# Side-chain substitutions in a minibinder against L-dopachrome isomerase

The target is L-dopachrome isomerase from Mesangiospermae.

Target sequence: MPTLNLFTNLPVDTVVASDILRDATKAVAKIIGKPESYVMILLNGGVPIAFAGTEEPAAYGELISIGGLGPSVNGKLSSTIAEILQTKLYIDSSRFYIKFYDVQRSFFGFNGSTF

Starting binder sequence: DPTIRFLRKAAKMLLKFAKQKEPITSQQLRYALYVAIKFAKKRGVKQERDFNDKTTKEDIEEFVKEMEEWLKKQ

Computed backbone of the complex, before any changes:
Amino acid sequence: MPTLNLFTNLPVDTVVASDILRDATKAVAKIIGKPESYVMILLNGGVPIAFAGTEEPAAYGELISIGGLGPSVNGKLSSTIAEILQTKLYIDSSRFYIKFYDVQRSFFGFNGSTF
Amino acid sequence: DPTIRFLRKAAKMLLKFAKQKEPITSQQLRYALYVAIKFAKKRGVKQERDFNDKTTKEDIEEFVKEMEEWLKKQ
């Protein structure tokens, strides 16, 4: 159920996209403490982004989870995802926003129902 | 100027790609092309560089030298 949706204005090569998806899956599962089988990662490259009035490399993320979030966990998620993006895509961490959403089971659909 | 600041950081990053032990990756070439587009736009000229699977580390170094020469005048 942890879902990370990532957007960047940089184009992303297919091989690197797979590496990011794998690394982000492992990191999200480990930090939140949930099985990798419940983690979904979306990566959207080539999306127009302006940040601070410029279109230099940037990224935005949304992380949705049924529990498992809090100040300490969110800080680790923010820094770890920023490091993945900097290492793999060369995006400066100062140009990355991520928002965290703690949602209730009944507000998260799966397999034709809710959790 | 945020673009000048980016171009200076980008020149350093591209030099790292040219000096690395491993072959230049496809993602590094995409980054180089993105930088070339921003560099051309800042100068008000047409972007004409092509970074593809035939691009060498020497091609990247040549581009970095061009950027650095222009950046010194800024």

All structures and binding effects described here are computed, and none is measured.

## 1. F17H

In helix 1 of the binder, F17 rests against the target's Y90. For the binder carrying F17H, association with the target is predicted to be disfavored relative to the parent sequence, which is retained. No reliable bound arrangement emerges. Histidine is smaller and more polar than phenylalanine, and probably covers the tyrosine ring less well.

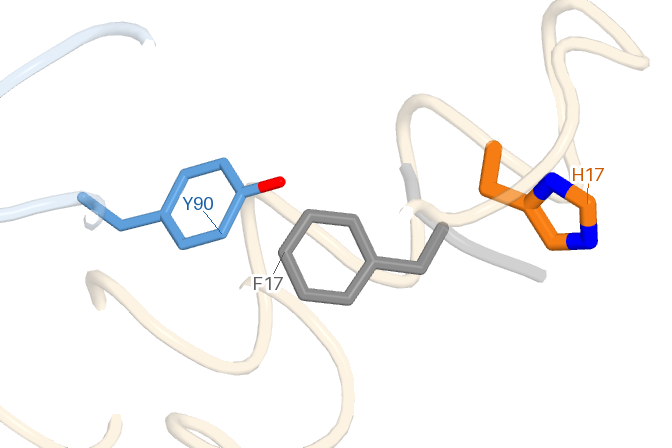
F17H is overlaid on the parent's pose near target Y90, with the old side chain in gray, the new one in orange and the target in blue. Only one of the repeated predictions is pictured each time, with dashes for its possible hydrogen bonds; only those that persist from model to model count as bonds in the text.

## 2. T3A

Near the start of helix 1, T3 forms a hydrogen bond with target E56. Versus the parent sequence, the T3A variant is predicted to be an equally good binder, and it is not adopted. Alanine only grazes E56, and binder Y34 loses its hydrogen bond to target N9. Neither bond appears essential, perhaps because water can satisfy the same groups.

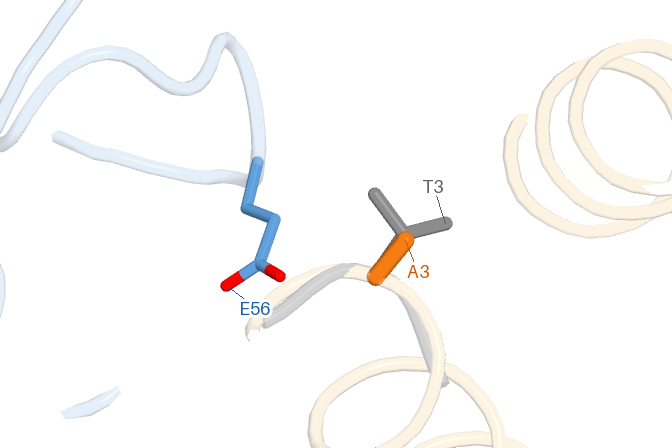
T3A is shown beside target E56.

## 3. Q27I

Q27, in helix 2, forms hydrogen bonds with the backbone of target P11 and D13 and lies against target V16 and L89. Under Q27I, interaction with the target is expected to be disfavored, so glutamine stays. The variant's position on the target is uncertain. Isoleucine could suit the nonpolar neighbors, but it has no amide to pair with the backbone of the target loop.

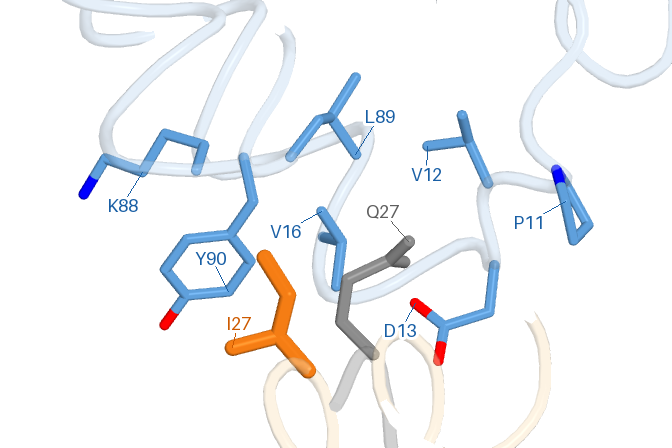
Q27I is shown with target P11, V12, D13, V16, K88, L89 and Y90.

## 4. Q27V

Q27V replaces the same backbone-binding glutamine with a shorter branched side chain. Predicted binding drops, and the parent sequence stands. Again no dependable complex is obtained. Two nonpolar residues of different size fare alike, which suggests that the site needs glutamine's reach and hydrogen bonding.

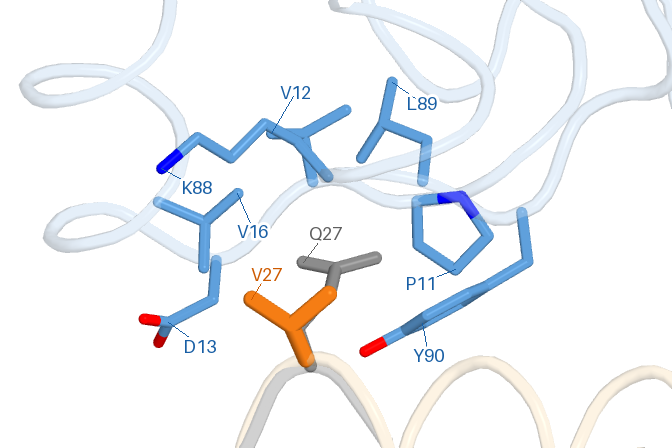
Q27V is overlaid on the parent's pose among target P11, V12, D13, V16, K88, L89 and Y90.

## 5. F6K

F6, in helix 1, lies across target E56 and P57. With F6K, modelled association is less favorable than for the parent sequence, and the substitution is dropped. The binder has no well-defined placement, so any explanation is tentative. Lysine might pair with E56, but it would also bring a positive charge close to target R95.

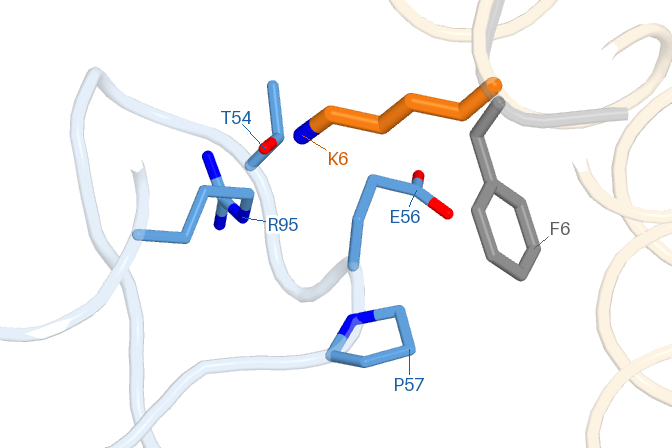
F6K is overlaid on the parent's pose near target T54, E56, P57 and R95.

## 6. K38R

K38, in helix 2, touches target E55. The K38R variant is predicted to be a far stronger binder, and it becomes the parent sequence. Arginine contacts both E55 and E56 of the target and forms a salt bridge with E56, while binder T3 now also packs against E56. The broad guanidinium group offers several hydrogen-bond donors, which probably suits this acidic loop better than lysine's single ammonium group.

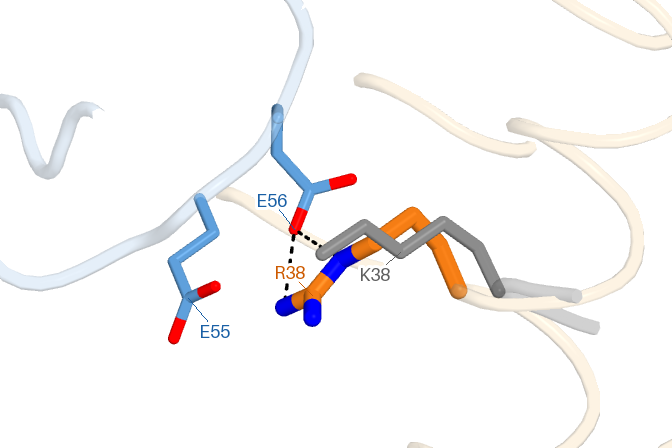
K38R is shown with target E55 and E56.

## 7. P2S

P2, at the beginning of helix 1, sits against target T54. Under P2S, interaction with the target is expected to be essentially unaffected, and proline is kept. Serine makes only glancing contact with T54, so the packing at this end of the helix seems to contribute little.

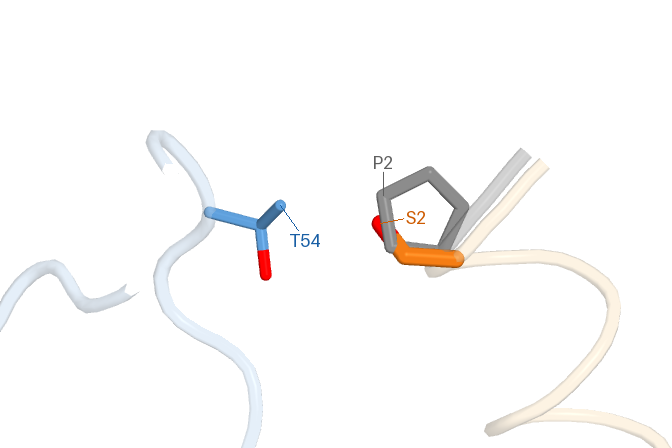
P2S is shown beside target T54.

## 8. F17Q

F17Q exchanges the binder ring that rests on target Y90 for a flexible amide. Computed binding drops sharply, and the parent sequence is unchanged. Glutamine scarcely reaches the tyrosine. As with histidine, the likely cost is the loss of a broad nonpolar face against Y90.

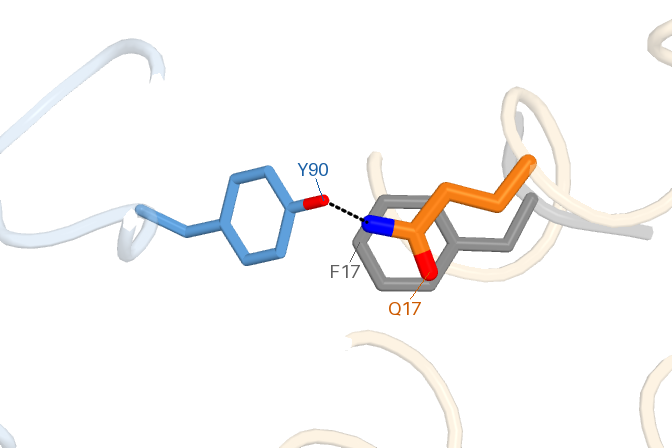
F17Q is shown beside target Y90.

## 9. F6N

F6N places a small, neutral amide where the binder's phenylalanine meets target E56 and P57. Association is predicted to be favored over that of the parent sequence, and the substitution is carried forward alongside K38R.

N6 contacts target E56 and R95. Binder Y31 now packs against target P57, and binder R38 gains a salt bridge with target E55, while binder T3 loses its contacts with E56. An uncharged polar group plausibly fits between the target's acid and base better than either phenylalanine or lysine, and Y31 may make up for the lost cover on P57.

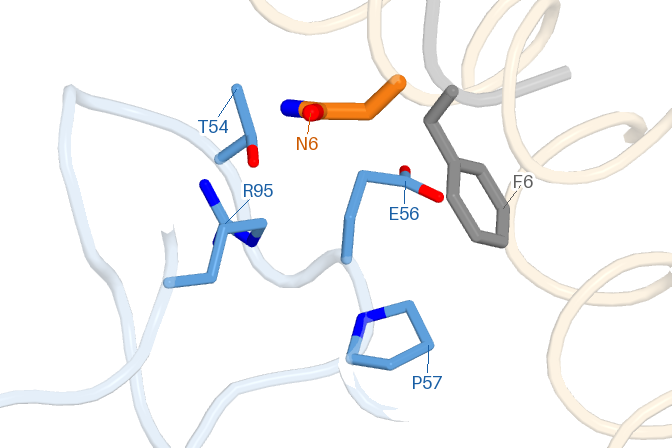
F6N is shown with target T54, E56, P57 and R95.

## 10. R30L

R30, in helix 2, lies along target P11, V12 and D13 and forms a salt bridge with D13. Versus the parent sequence, R30L is predicted to be a much weaker binder, so arginine remains.

Leucine still touches P11 and D13 but loses V12 and the salt bridge. Elsewhere, binder R5 gains a salt bridge with target D92, and binder V35 meets target P57. However, binder N6 stops packing against target E56, and target Y90 loses both the packing of binder F17 and its hydrogen bond with binder Q28. Leucine may cover too little of the loop to keep the binder seated as before.

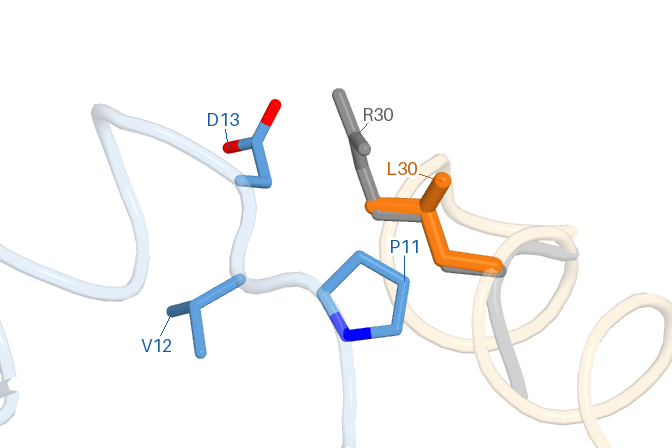
R30L is shown with target P11, V12 and D13.

## 11. E48D

E48 lies in a binder loop and has no persistent contact with the target. Under E48D, interaction is predicted to be favored, and this variant becomes the parent sequence. D48 also makes no lasting contact, and binder R38 loses its salt bridge with target E56. The contacts do not explain the gain, though an effect on the binder's own loop is possible.

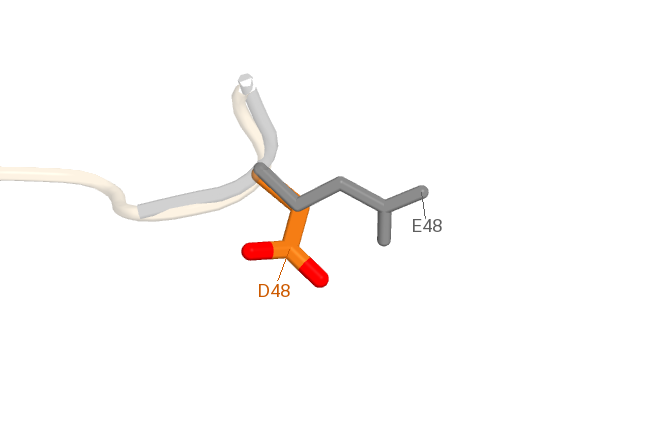
E48D is shown with no target residue close enough to be drawn.

## 12. T25D

T25, in the binder loop just before helix 2, only brushes target Y90. Given T25D, predicted binding drops steeply, and threonine is retained. No credible pose is found. So light a contact does not account for the loss, but a new carboxylate might be poorly tolerated near Y90, or might disturb the start of the helix that carries binder S26, Q27 and Q28.

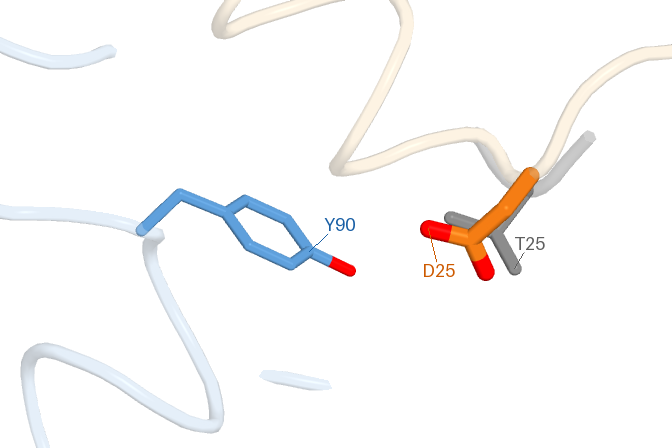
T25D is shown near target Y90.

## 13. R38K

Binder R38 now packs against target E55 and forms a salt bridge with it. For the binder carrying the reversion R38K, computed association is disfavored relative to the parent sequence, so arginine stays. Lysine makes the same kinds of contact with E55, and these alone do not explain the difference. The result agrees with variant 6, however, and suggests that the shape of the guanidinium group matters in addition to its charge.

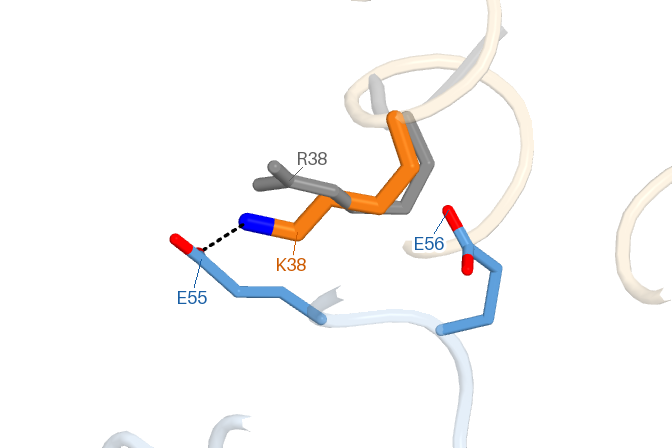
R38K is shown with target E55 and E56.

## 14. S26V

S26, at the start of helix 2, forms a hydrogen bond with target D13. The S26V variant is expected to be a weaker binder than the parent sequence and is set aside. Valine touches D13 but cannot donate a side-chain hydrogen bond, and probably makes a poor neighbor for the carboxylate. Binder R38 regains its salt bridge with target E56, while binder N6 loses a hydrogen bond to E56 and its contact with target R95.

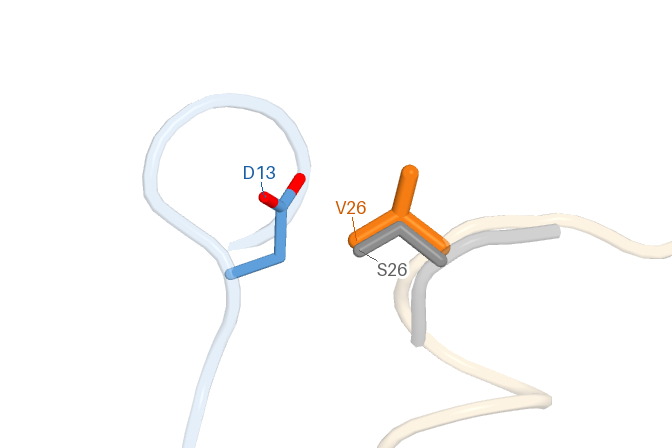
S26V is shown beside target D13.

## 15. L7G

L7, in helix 1, has only marginal contact with target E56. Under L7G, the modelled interaction is disfavored, and leucine is kept. Glycine has no lasting contact with the target, and two hydrogen bonds disappear, from binder T3 to target T54 and from binder N6 to target E56. Glycine tends to destabilize helices, so the substitution may loosen the segment that presents these residues.

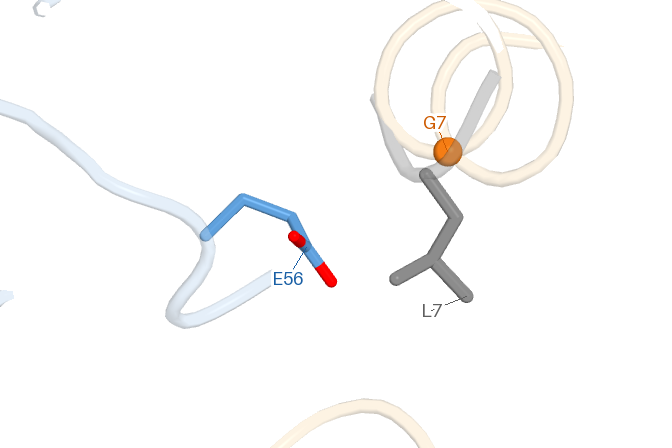
L7G is shown near target E56.

## 16. F17D

F17D puts a short, charged side chain in place of the binder ring that lies on target Y90. Predicted binding falls a long way, and the parent sequence stands. The variant cannot be placed on the target with confidence. Histidine, glutamine and aspartate all fare worse than phenylalanine, consistent with a need for a large nonpolar surface here.

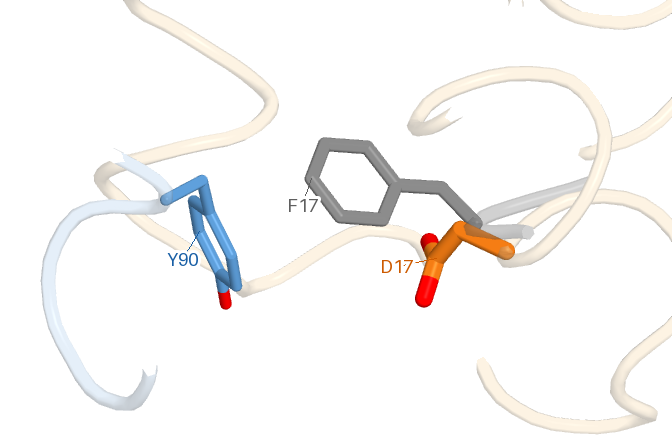
F17D is overlaid on the parent's pose near target Y90.

## 17. R30F

R30F removes the binder arginine that spans target P11, V12 and D13 and pairs with D13. Association is predicted to be on par with that of the parent sequence, which is retained.

Phenylalanine covers all three residues without a salt bridge. Binder P2 gains packing and binder N6 a hydrogen bond with target T54. The hydrogen bonds from binder T3 to target T54 and from binder S26 to target D13 are lost, as is the salt bridge between binder K41 and target E55. Taken with R30L, this suggests that covering the loop, including V12, matters more than the charge at position 30.

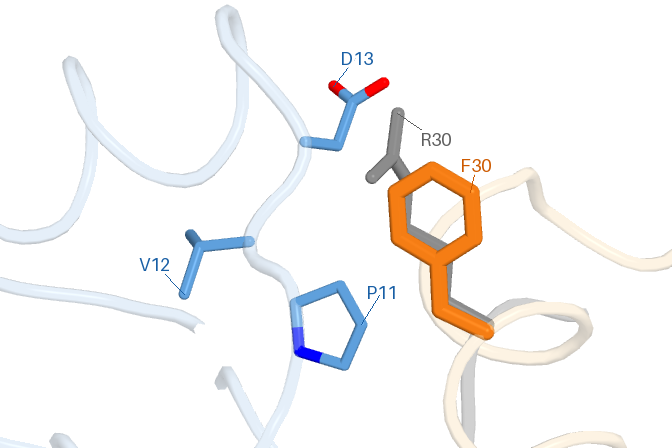
R30F is shown with target P11, V12 and D13.

## The resulting design

The best design is variant 11, which combines F6N, K38R and E48D. It is predicted to bind far better than the starting binder, and its interface is modelled with confidence.

Final binder sequence: DPTIRNLRKAAKMLLKFAKQKEPITSQQLRYALYVAIRFAKKRGVKQDRDFNDKTTKEDIEEFVKEMEEWLKKQ

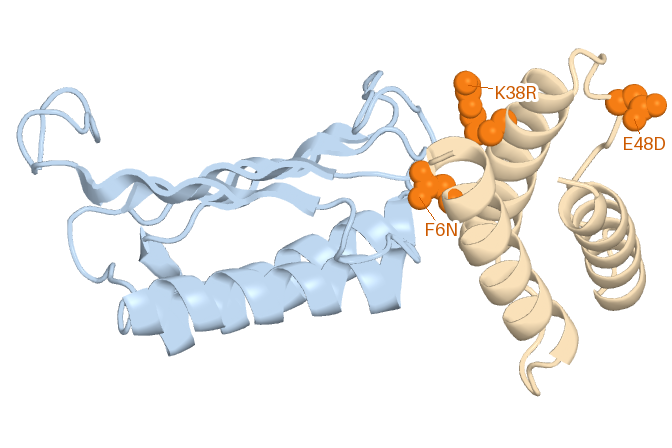
The final complex is shown with the target in pale blue, the binder in pale orange and the side chains that differ from the start as orange spheres.

## What the predictions favor for this target

Around target Y90, the predictions favor a large nonpolar side chain, phenylalanine, at binder position 17. Binder M13, Q28 and Y31 complete this patch. Along the target loop from P11 to D13, they favor glutamine at position 27 to bond with the backbone, serine at 26 beside D13, and a side chain at 30 broad enough to span the loop, either arginine or phenylalanine.

At target E55 and E56, they favor arginine over lysine at binder position 38, and a small neutral amide at position 6, between target E56 and R95. Binder Y34 links the target's two loops, and binder K9 and K41 form salt bridges with target D92 and E55, respectively, although none of these three is varied. Aspartate is preferred at binder position 48 for reasons that remain unclear, and positions 2 and 3 tolerate the small residues tried.

The predictions argue against polar or charged residues at binder position 17, branched nonpolar residues at 26 and 27, leucine at 30 and lysine at 6. They also disfavor glycine at 7 and aspartate at 25, two positions that matter despite having little direct contact with the target.